Designing a minibinder against biphenyl 2,3-dioxygenase

The target is a biphenyl 2,3-dioxygenase from Actinomycetota, or possibly one domain of it.

Target sequence: MASPVKFAHVVLKTSQYTEMVAWWKDFLQGEARHENDFITFISYDDEHHRIAIANIPDLDDNNPKARGVEHFAFTYASLEDLFGQFERMKAKGVHPYWTINHGMTLSAYYRDPDGNQVETQVDSLSMEEADAFMAGPLFAANPIGINVDFDALVARYKAGATFAEVTDYATAGQ

Starting binder, 66 residues: STEQMAKDLLEQAHILRLYVKNAAGAEFAIKVWKQELERAGGNPQLRAIINEQLRYFRRRLAEFRQ

Predicted starting complex, target first:
Amino acid sequence: MASPVKFAHVVLKTSQYTEMVAWWKDFLQGEARHENDFITFISYDDEHHRIAIANIPDLDDNNPKARGVEHFAFTYASLEDLFGQFERMKAKGVHPYWTINHGMTLSAYYRDPDGNQVETQVDSLSMEEADAFMAGPLFAANPIGINVDFDALVARYKAGATFAEVTDYATAGQ
Amino acid sequence: STEQMAKDLLEQAHILRLYVKNAAGAEFAIKVWKQELERAGGNPQLRAIINEQLRYFRRRLAEFRQ
């Protein structure tokens, strides 16, 4: 018996094809590996495509109460990359709707043009530390996390705060 | 590579077949596959895939118009 070796890709269907392709290419800083009037395959790494956008007419609007996918999440390699993404999107008027320290990640959540929820994050804890955190009293008391101000965290990081200081859950929200 | 391009075309074919439900959709699919045929140039492997899809959607179009 074998498990998958990787999560290959997601295909998003949309009736807002041009807007969705433009948004996802820019958001991921990705390239279209295959693109026509029906489908665009977008990649940012060694997988041929991570996101595909399919042009399907006459779809219903996104319904947040429907069963399905809650959100997609993408991990960035560093605070530099995460905050760089945040500042780049902010300069284009694209703002996260939720910025939070989950304990094991520092995260910012966005909506794409169709209203799909997209998380950007860095891992702030090792796997062992995350297991300990989830078994501990802080997670038991609050399994969601502490809302944070990404503008303030970016300013602290640029002023010389360390990764550990910026991502510290005990002082999150301060 | 030709192998990767063929995979892309086959994935496109699968998705497009799921969503084509009427004559307008079949006409759109034929337009898309004609564009891919032009992009394939003389590549025999890609042309074979594309021509099979054109044959399929032309048949579907005829069926929808009956």

The site combines strands and loops. The target's strands supply Val11, Lys13, Arg33, His34, Glu35, Ile39 and Phe41, and its loops supply Asn36, Asp37, Phe38, His48, His49 and Ile56. The binder lays two helices across them. All structures and binding effects here are predicted by a model and are not experimental findings. Each mutant is made from, and compared with, the baseline, meaning the best design so far.

What does L9N+F28L+E36L do? Leu9, on the binder's first helix, grazes target His34. On the second helix, Phe28 rests against target Asp37 and Phe38, and Glu36 hydrogen-bonds to target Asn36.

Prediction: This mutant is a far poorer predicted binder, and the start remains the baseline. No reliable bound arrangement emerges. Lost packing or a lost hydrogen bond could be responsible, but the substitutions cannot be separated.

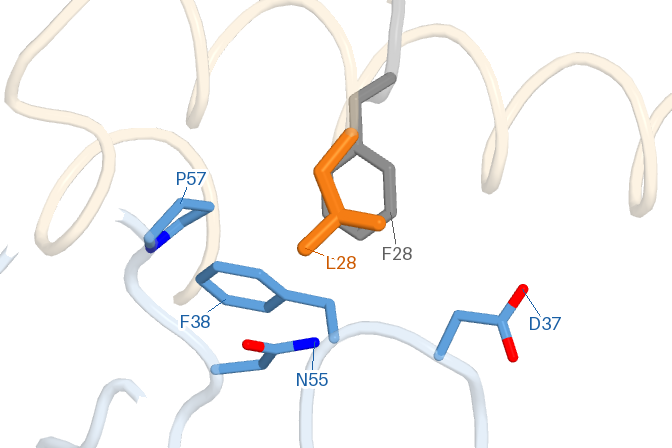
F28L, with the old side chain in gray, the new one in orange, and target Asp37, Phe38, Asn55 and Pro57 in blue. In every panel, a dashed line is a polar contact in that particular model; a bond that most other predictions lack is treated as absent in the text.

How does L16Y+Y19F fare? On the first helix, Leu16 touches target Phe38, and Tyr19 lies against target Lys13 and Ile56.

Prediction: Predicted binding is greatly reduced, so the pair is dropped. The binder cannot be placed with confidence. Crowding at position 16 and the missing hydroxyl at 19 are both plausible causes.

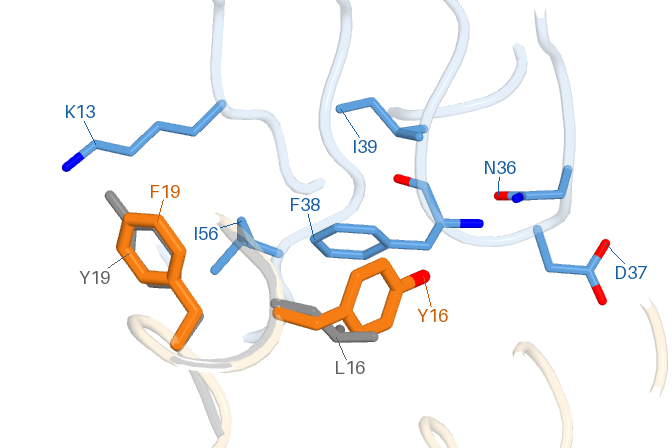
L16Y+Y19F laid onto the earlier design's pose, with target Lys13, Phe38, Ile56 and neighbors.

What about I15V+K31E? The binder's Ile15, on the first helix, contacts target Val11 and Phe38, while Lys31, on the second, just brushes target Asp37.

Prediction: The pair is expected to hurt and is not kept. Val15 meets target Phe38 and Ile39 but no longer Val11, and Glu31 makes no lasting contact. The shorter reach may be the cost, or an acid placed near target Asp37.

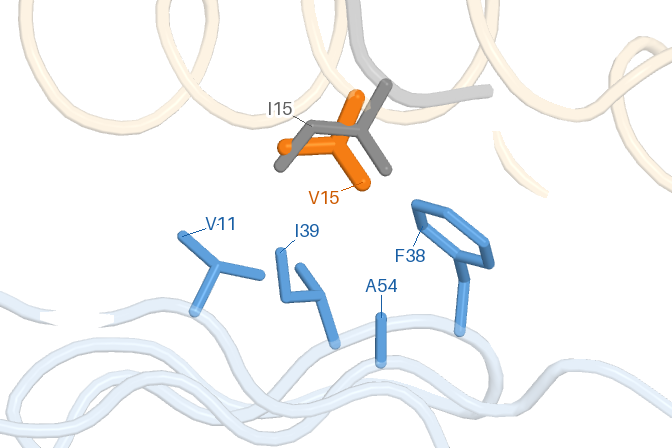
I15V with target Val11, Phe38, Ile39 and Ala54.

What happens when D8F replaces an acid with an aromatic ring? Asp8, on the first helix, sits against target His34 and Phe41 and hydrogen-bonds to target His48.

Prediction: This is a predicted gain, and D8F enters the baseline. Phe8 packs against target Arg33, His34, Phe41, His48 and His49. Target His34 also gains contacts with binder Met5, Glu36 and Arg39, while losing its hydrogen bond to binder Gln12. This ring-lined patch probably suits a nonpolar side chain better than a carboxylate, which is costly to remove from water.

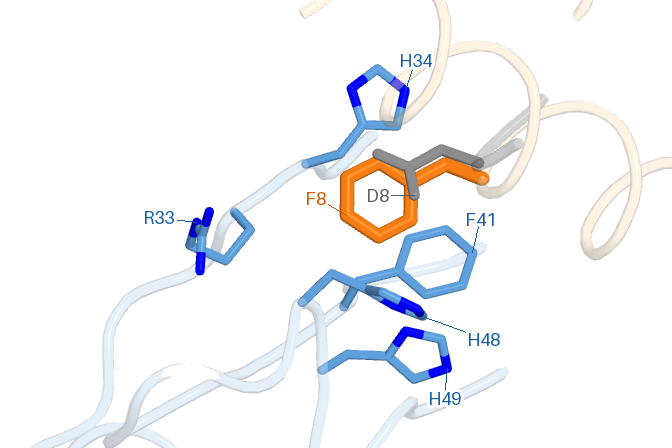
D8F with target Arg33, His34, Phe41, His48 and His49.

Does K31H matter? The binder's Lys31 only skims target Asp37.

Prediction: Predicted binding is essentially unchanged, and the baseline stands. His31 hydrogen-bonds to target Asp37, but a bond at the edge of an interface may do little more than replace one to water.

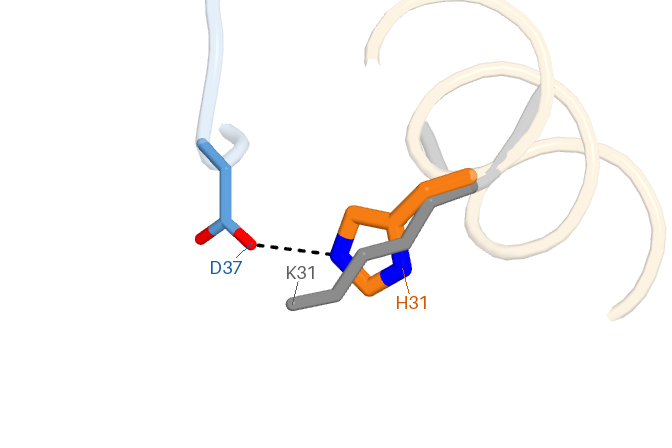
K31H with target Asp37.

What follows from F8Y+E11F? The binder's Phe8 occupies the ring-lined patch, and Glu11, a turn along the helix, touches target Phe41 and hydrogen-bonds to target His49.

Prediction: The pair is predicted to be tolerated, with no gain to carry forward. Tyr8 keeps much of the packing and hydrogen-bonds to the backbone of target His48. Phe11 lies against target Val11, Phe41 and His49, perhaps making up for the glutamate's lost bond.

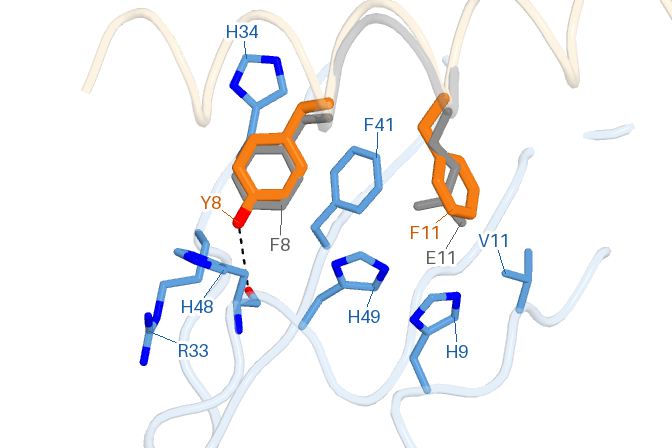
F8Y+E11F with target Val11, Arg33, His34, Phe41, His48 and His49.

And M5Y+F8K+E11T? On the first helix, Met5 touches target His34, Phe8 covers the ring-lined patch, and Glu11 meets target Phe41 and His49.

Prediction: The result is a predicted loss, and the baseline holds. Tyr5 still touches target His34, but Lys8 keeps only His34 and Phe41 of the target, and Thr11 only Phe41. Returning a charge to position 8 is a likely cost, though the other substitutions may contribute.

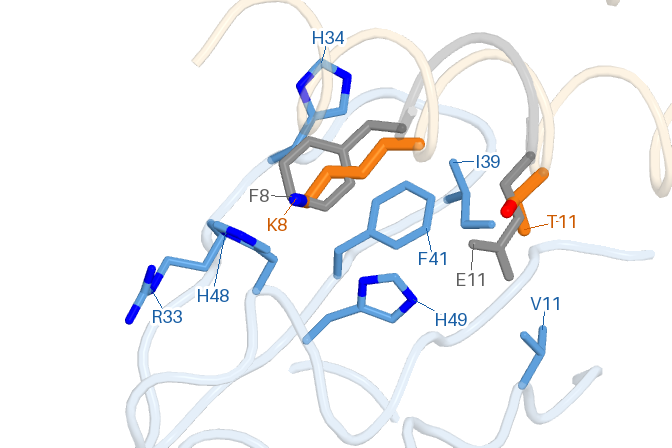
F8K+E11T with target Arg33, His34, Phe41, His48, His49 and neighbors.

Where does Q4T+F8L land? Gln4, early in the first helix, leans on target His48, which the binder's Phe8 also reaches within its patch.

Prediction: Predicted binding stays about level, and neither substitution is adopted. Thr4 keeps the contact with target His48, while Leu8 touches just target Phe41 and His49. Nonpolar character may therefore matter more at position 8 than a ring does.

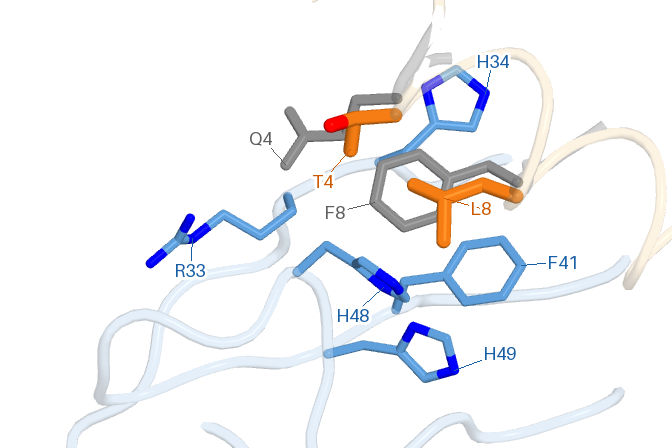
Q4T+F8L with target Arg33, His34, Phe41, His48 and His49.

What would you expect of Q4R+F28W+E36K? The binder's Gln4 touches target His48, Phe28 covers target Asp37 and Phe38, and Glu36 now hydrogen-bonds to both target His34 and Asn36.

Prediction: The combination is predicted to be severely damaging and is discarded. It yields no trustworthy pose. Lysine cannot accept hydrogen bonds as glutamate does, which makes position 36 one suspect among the three.

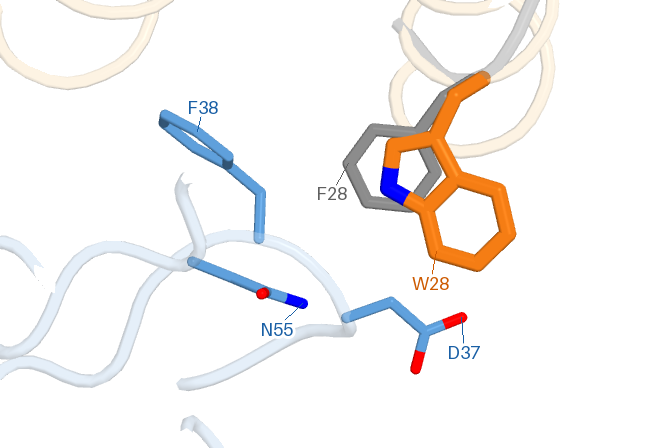
F28W laid onto the earlier design's pose, with target Asp37, Phe38 and Asn55.

How about K31T+Q35F? On the second helix, Lys31 grazes target Asp37, and Gln35 hydrogen-bonds to it.

Prediction: The pair is expected neither to help nor to hurt, so the baseline stays. Thr31 has no stable contact, Phe35 settles against target Asn36, and binder Arg39 stops packing against target His34. The bond to Asp37 seems dispensable, or at least replaceable.

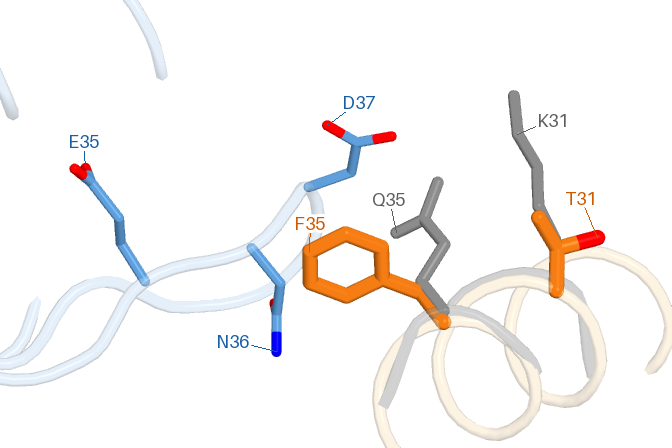
K31T+Q35F with target Glu35, Asn36 and Asp37.

What comes of F28V+E36Y+R39N? Along the second helix, Phe28 contacts target Asp37 and Phe38, and Glu36 bonds to target His34 and Asn36. Arg39 lies against target His34 and hydrogen-bonds to it and to the backbone of target Glu35.

Prediction: A large predicted loss rules this mutant out. Its position on the target is uncertain. Shrinking the ring while replacing both charged residues may leave this helix with too little grip.

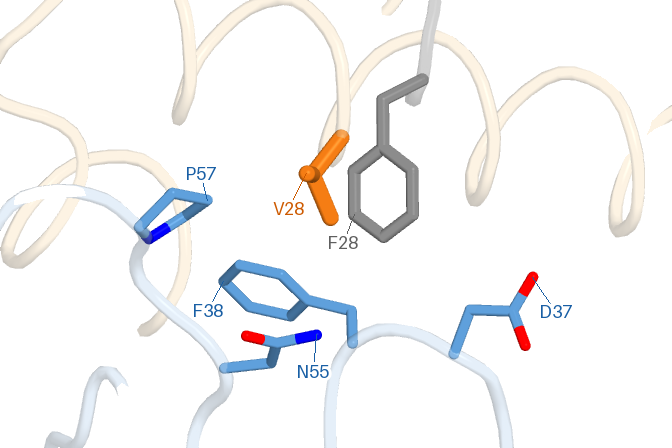
F28V with target Asp37, Phe38, Asn55 and Pro57.

How does F8I+F28W+K31H compare? The binder's Phe8 fills the ring-lined patch, Phe28 meets target Asp37 and Phe38, and Lys31 brushes that same aspartate.

Prediction: It is a poorer predicted binder and is set aside. Ile8 loses target Arg33 and His49, and binder Arg39 loses its bond to target His34, although Trp28 adds target Asn55 and His31 bonds to target Asp37. Since K31H alone is neutral, the branched isoleucine or the bulky tryptophan is the likelier cause.

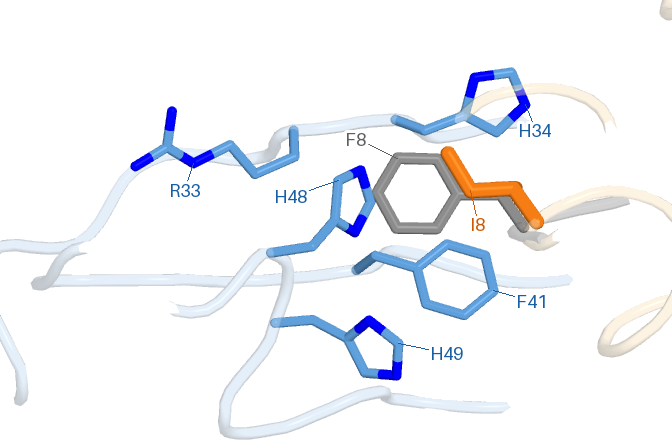
F8I with target Arg33, His34, Phe41, His48 and His49.

What does E36K do alone? It reverses the charge of the binder residue that hydrogen-bonds to target His34 and Asn36.

Prediction: Predicted binding is sharply reduced, and Glu36 stays. No dependable complex is found. This substitution suffices for a loss like that of Q4R+F28W+E36K, probably because the carboxylate's hydrogen bonds anchor the second helix.

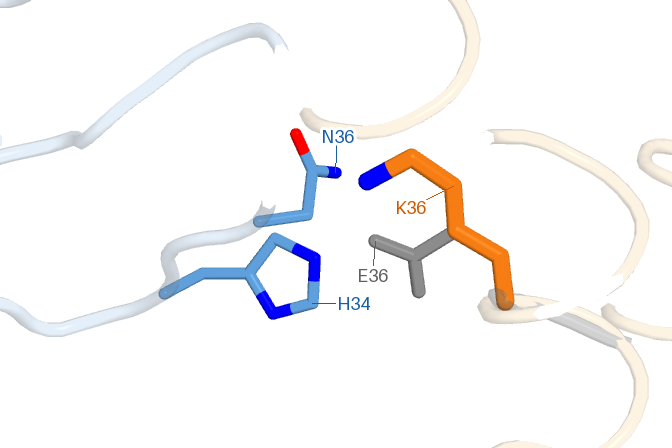
E36K laid onto the earlier design's pose, with target His34 and Asn36.

What about another glutamate, in E11M? The binder's Glu11 rests on target Phe41 and bonds to target His49.

Prediction: The substitution is predicted to be tolerated, leaving the baseline as it is. Met11 packs against both target residues, suggesting that nonpolar contact can stand in for this hydrogen bond.

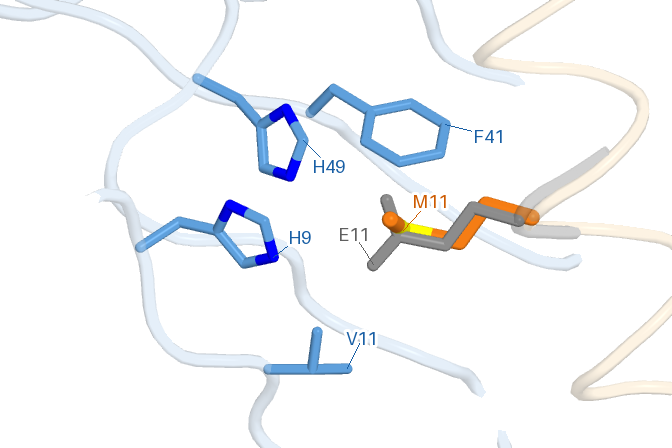
E11M with target His9, Val11, Phe41 and His49.

Which way does Q4I+L10R+I15L go? On the first helix, Gln4 touches target His48, Leu10 has no regular partner on the target, and Ile15 now touches target Phe38.

Prediction: This mutant is a better predicted binder and becomes the baseline. Ile4 and Leu15 keep the same partners, and Arg10 has none, so the contacts do not explain the result. Leucine favors a helix more than isoleucine does, but no single substitution can be credited.

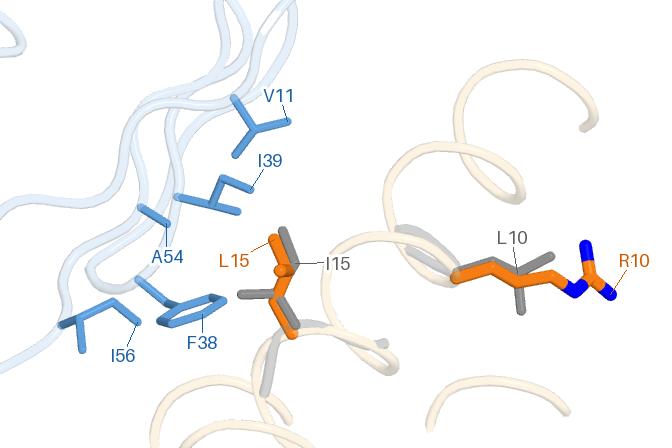
L10R+I15L with target Val11, Phe38, Ile39, Ala54 and Ile56.

What is the effect of Y19M? In this baseline, the binder's Tyr19 hydrogen-bonds to target Lys13 and lies against target Ile56.

Prediction: It is expected to hurt badly, so Tyr19 is retained. Met19 touches target Phe38 and Ile56 but makes no bond to Lys13. The position seems to need a hydroxyl held out on a rigid ring, which also fits the L16Y+Y19F result.

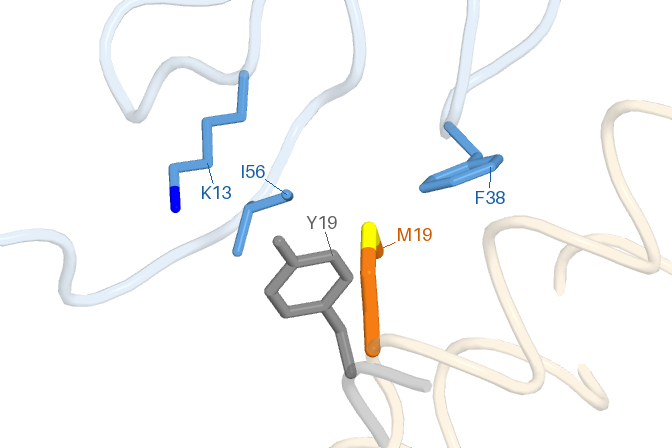
Y19M with target Lys13, Phe38 and Ile56.

How does E36V+R39H turn out? The binder's Glu36 bonds to target His34 and Asn36, and its Arg39 to target His34 and the Glu35 backbone.

Prediction: The predicted loss is large, and both substitutions are rejected. Val36 merely touches target His34, and His39 has no lasting contact. Binder Gln12 regains its bond to His34, apparently too little to replace the lost polar network.

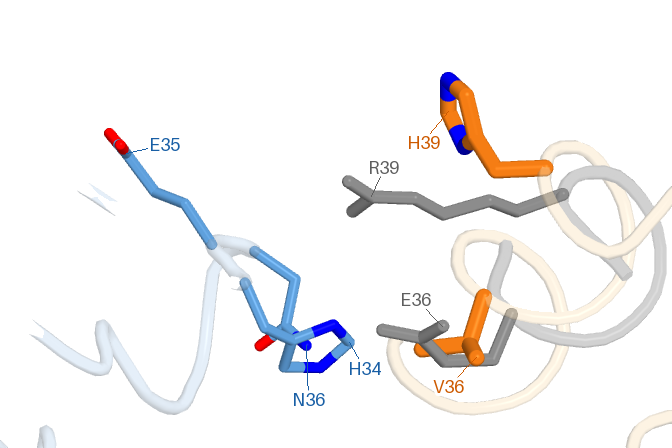
E36V+R39H with target His34, Glu35 and Asn36.

What of E11H+L15F+Y19H? The binder's Glu11 now just touches target Phe41, Leu15 touches target Phe38, and Tyr19 engages target Lys13 and Ile56.

Prediction: This is a much poorer predicted binder, and the baseline is kept. His11 still meets target Phe41, and Phe15 adds target Val11 and Ile39, but His19 retains only target Ile56. As with Y19M, the missing bond to Lys13 is a likely cause, though it is not isolated here.

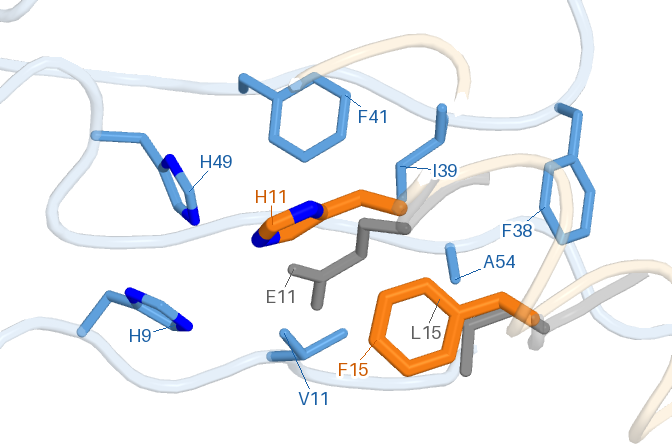
E11H+L15F with target Val11, Phe38, Ile39, Phe41 and neighbors.

What does L16M+L18E bring? On the first helix, Leu16 sits against target Phe38, while Leu18 makes no consistent target contact.

Prediction: The pair is predicted to be advantageous and joins the baseline. Met16 stays on target Phe38, Glu18 has no stable partner, and binder Val32 gains contact with target Asn36. Flexible methionine may let the helices settle, or glutamate may suit a position outside the interface; the two cannot be told apart.

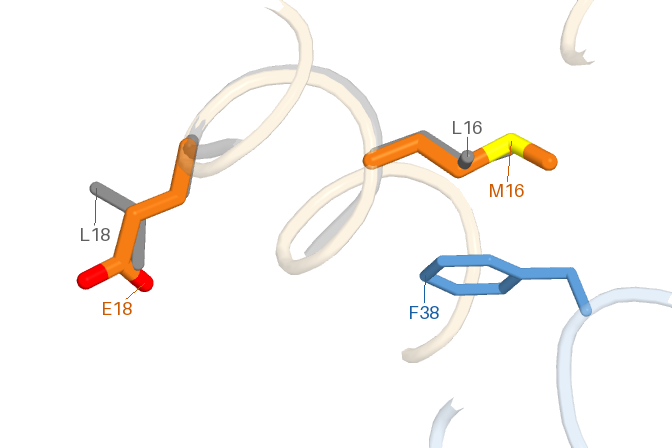
L16M+L18E with target Phe38.

The best design overall thus carries Q4I+D8F+L10R+I15L+L16M+L18E. It is a far better predicted binder than the start, with a confidently modelled interface.

Final sequence: STEIMAKFLREQAHLMREYVKNAAGAEFAIKVWKQELERAGGNPQLRAIINEQLRYFRRRLAEFRQ

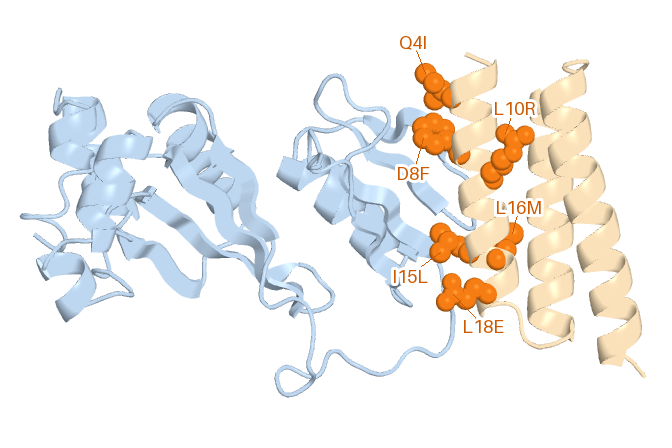
The whole final complex, with the target in pale blue, the binder in pale orange, and side chains that differ from the start as orange spheres.

So what does this target want? The predictions favor nonpolar packing held between specific polar anchors. Binder position 8 should cover the patch around target His34, Phe41 and His49 with phenylalanine, though tyrosine and leucine also serve in the combinations tried. Target Phe38 should be surrounded by nonpolar side chains, here binder Leu15, Met16, Phe28 and Val32. The anchors are binder Tyr19, reaching target Lys13, and binder Glu36, bonding to target His34 and Asn36, probably with support from binder Arg39.

Binder positions 11, 31 and 35 appear more forgiving. The predictions argue most strongly against replacing Tyr19 or Glu36 and, less cleanly, against a charge at position 8. Every mutant that alters binder Phe28 is also a predicted loss, though always alongside other substitutions, so keeping that ring is the cautious choice.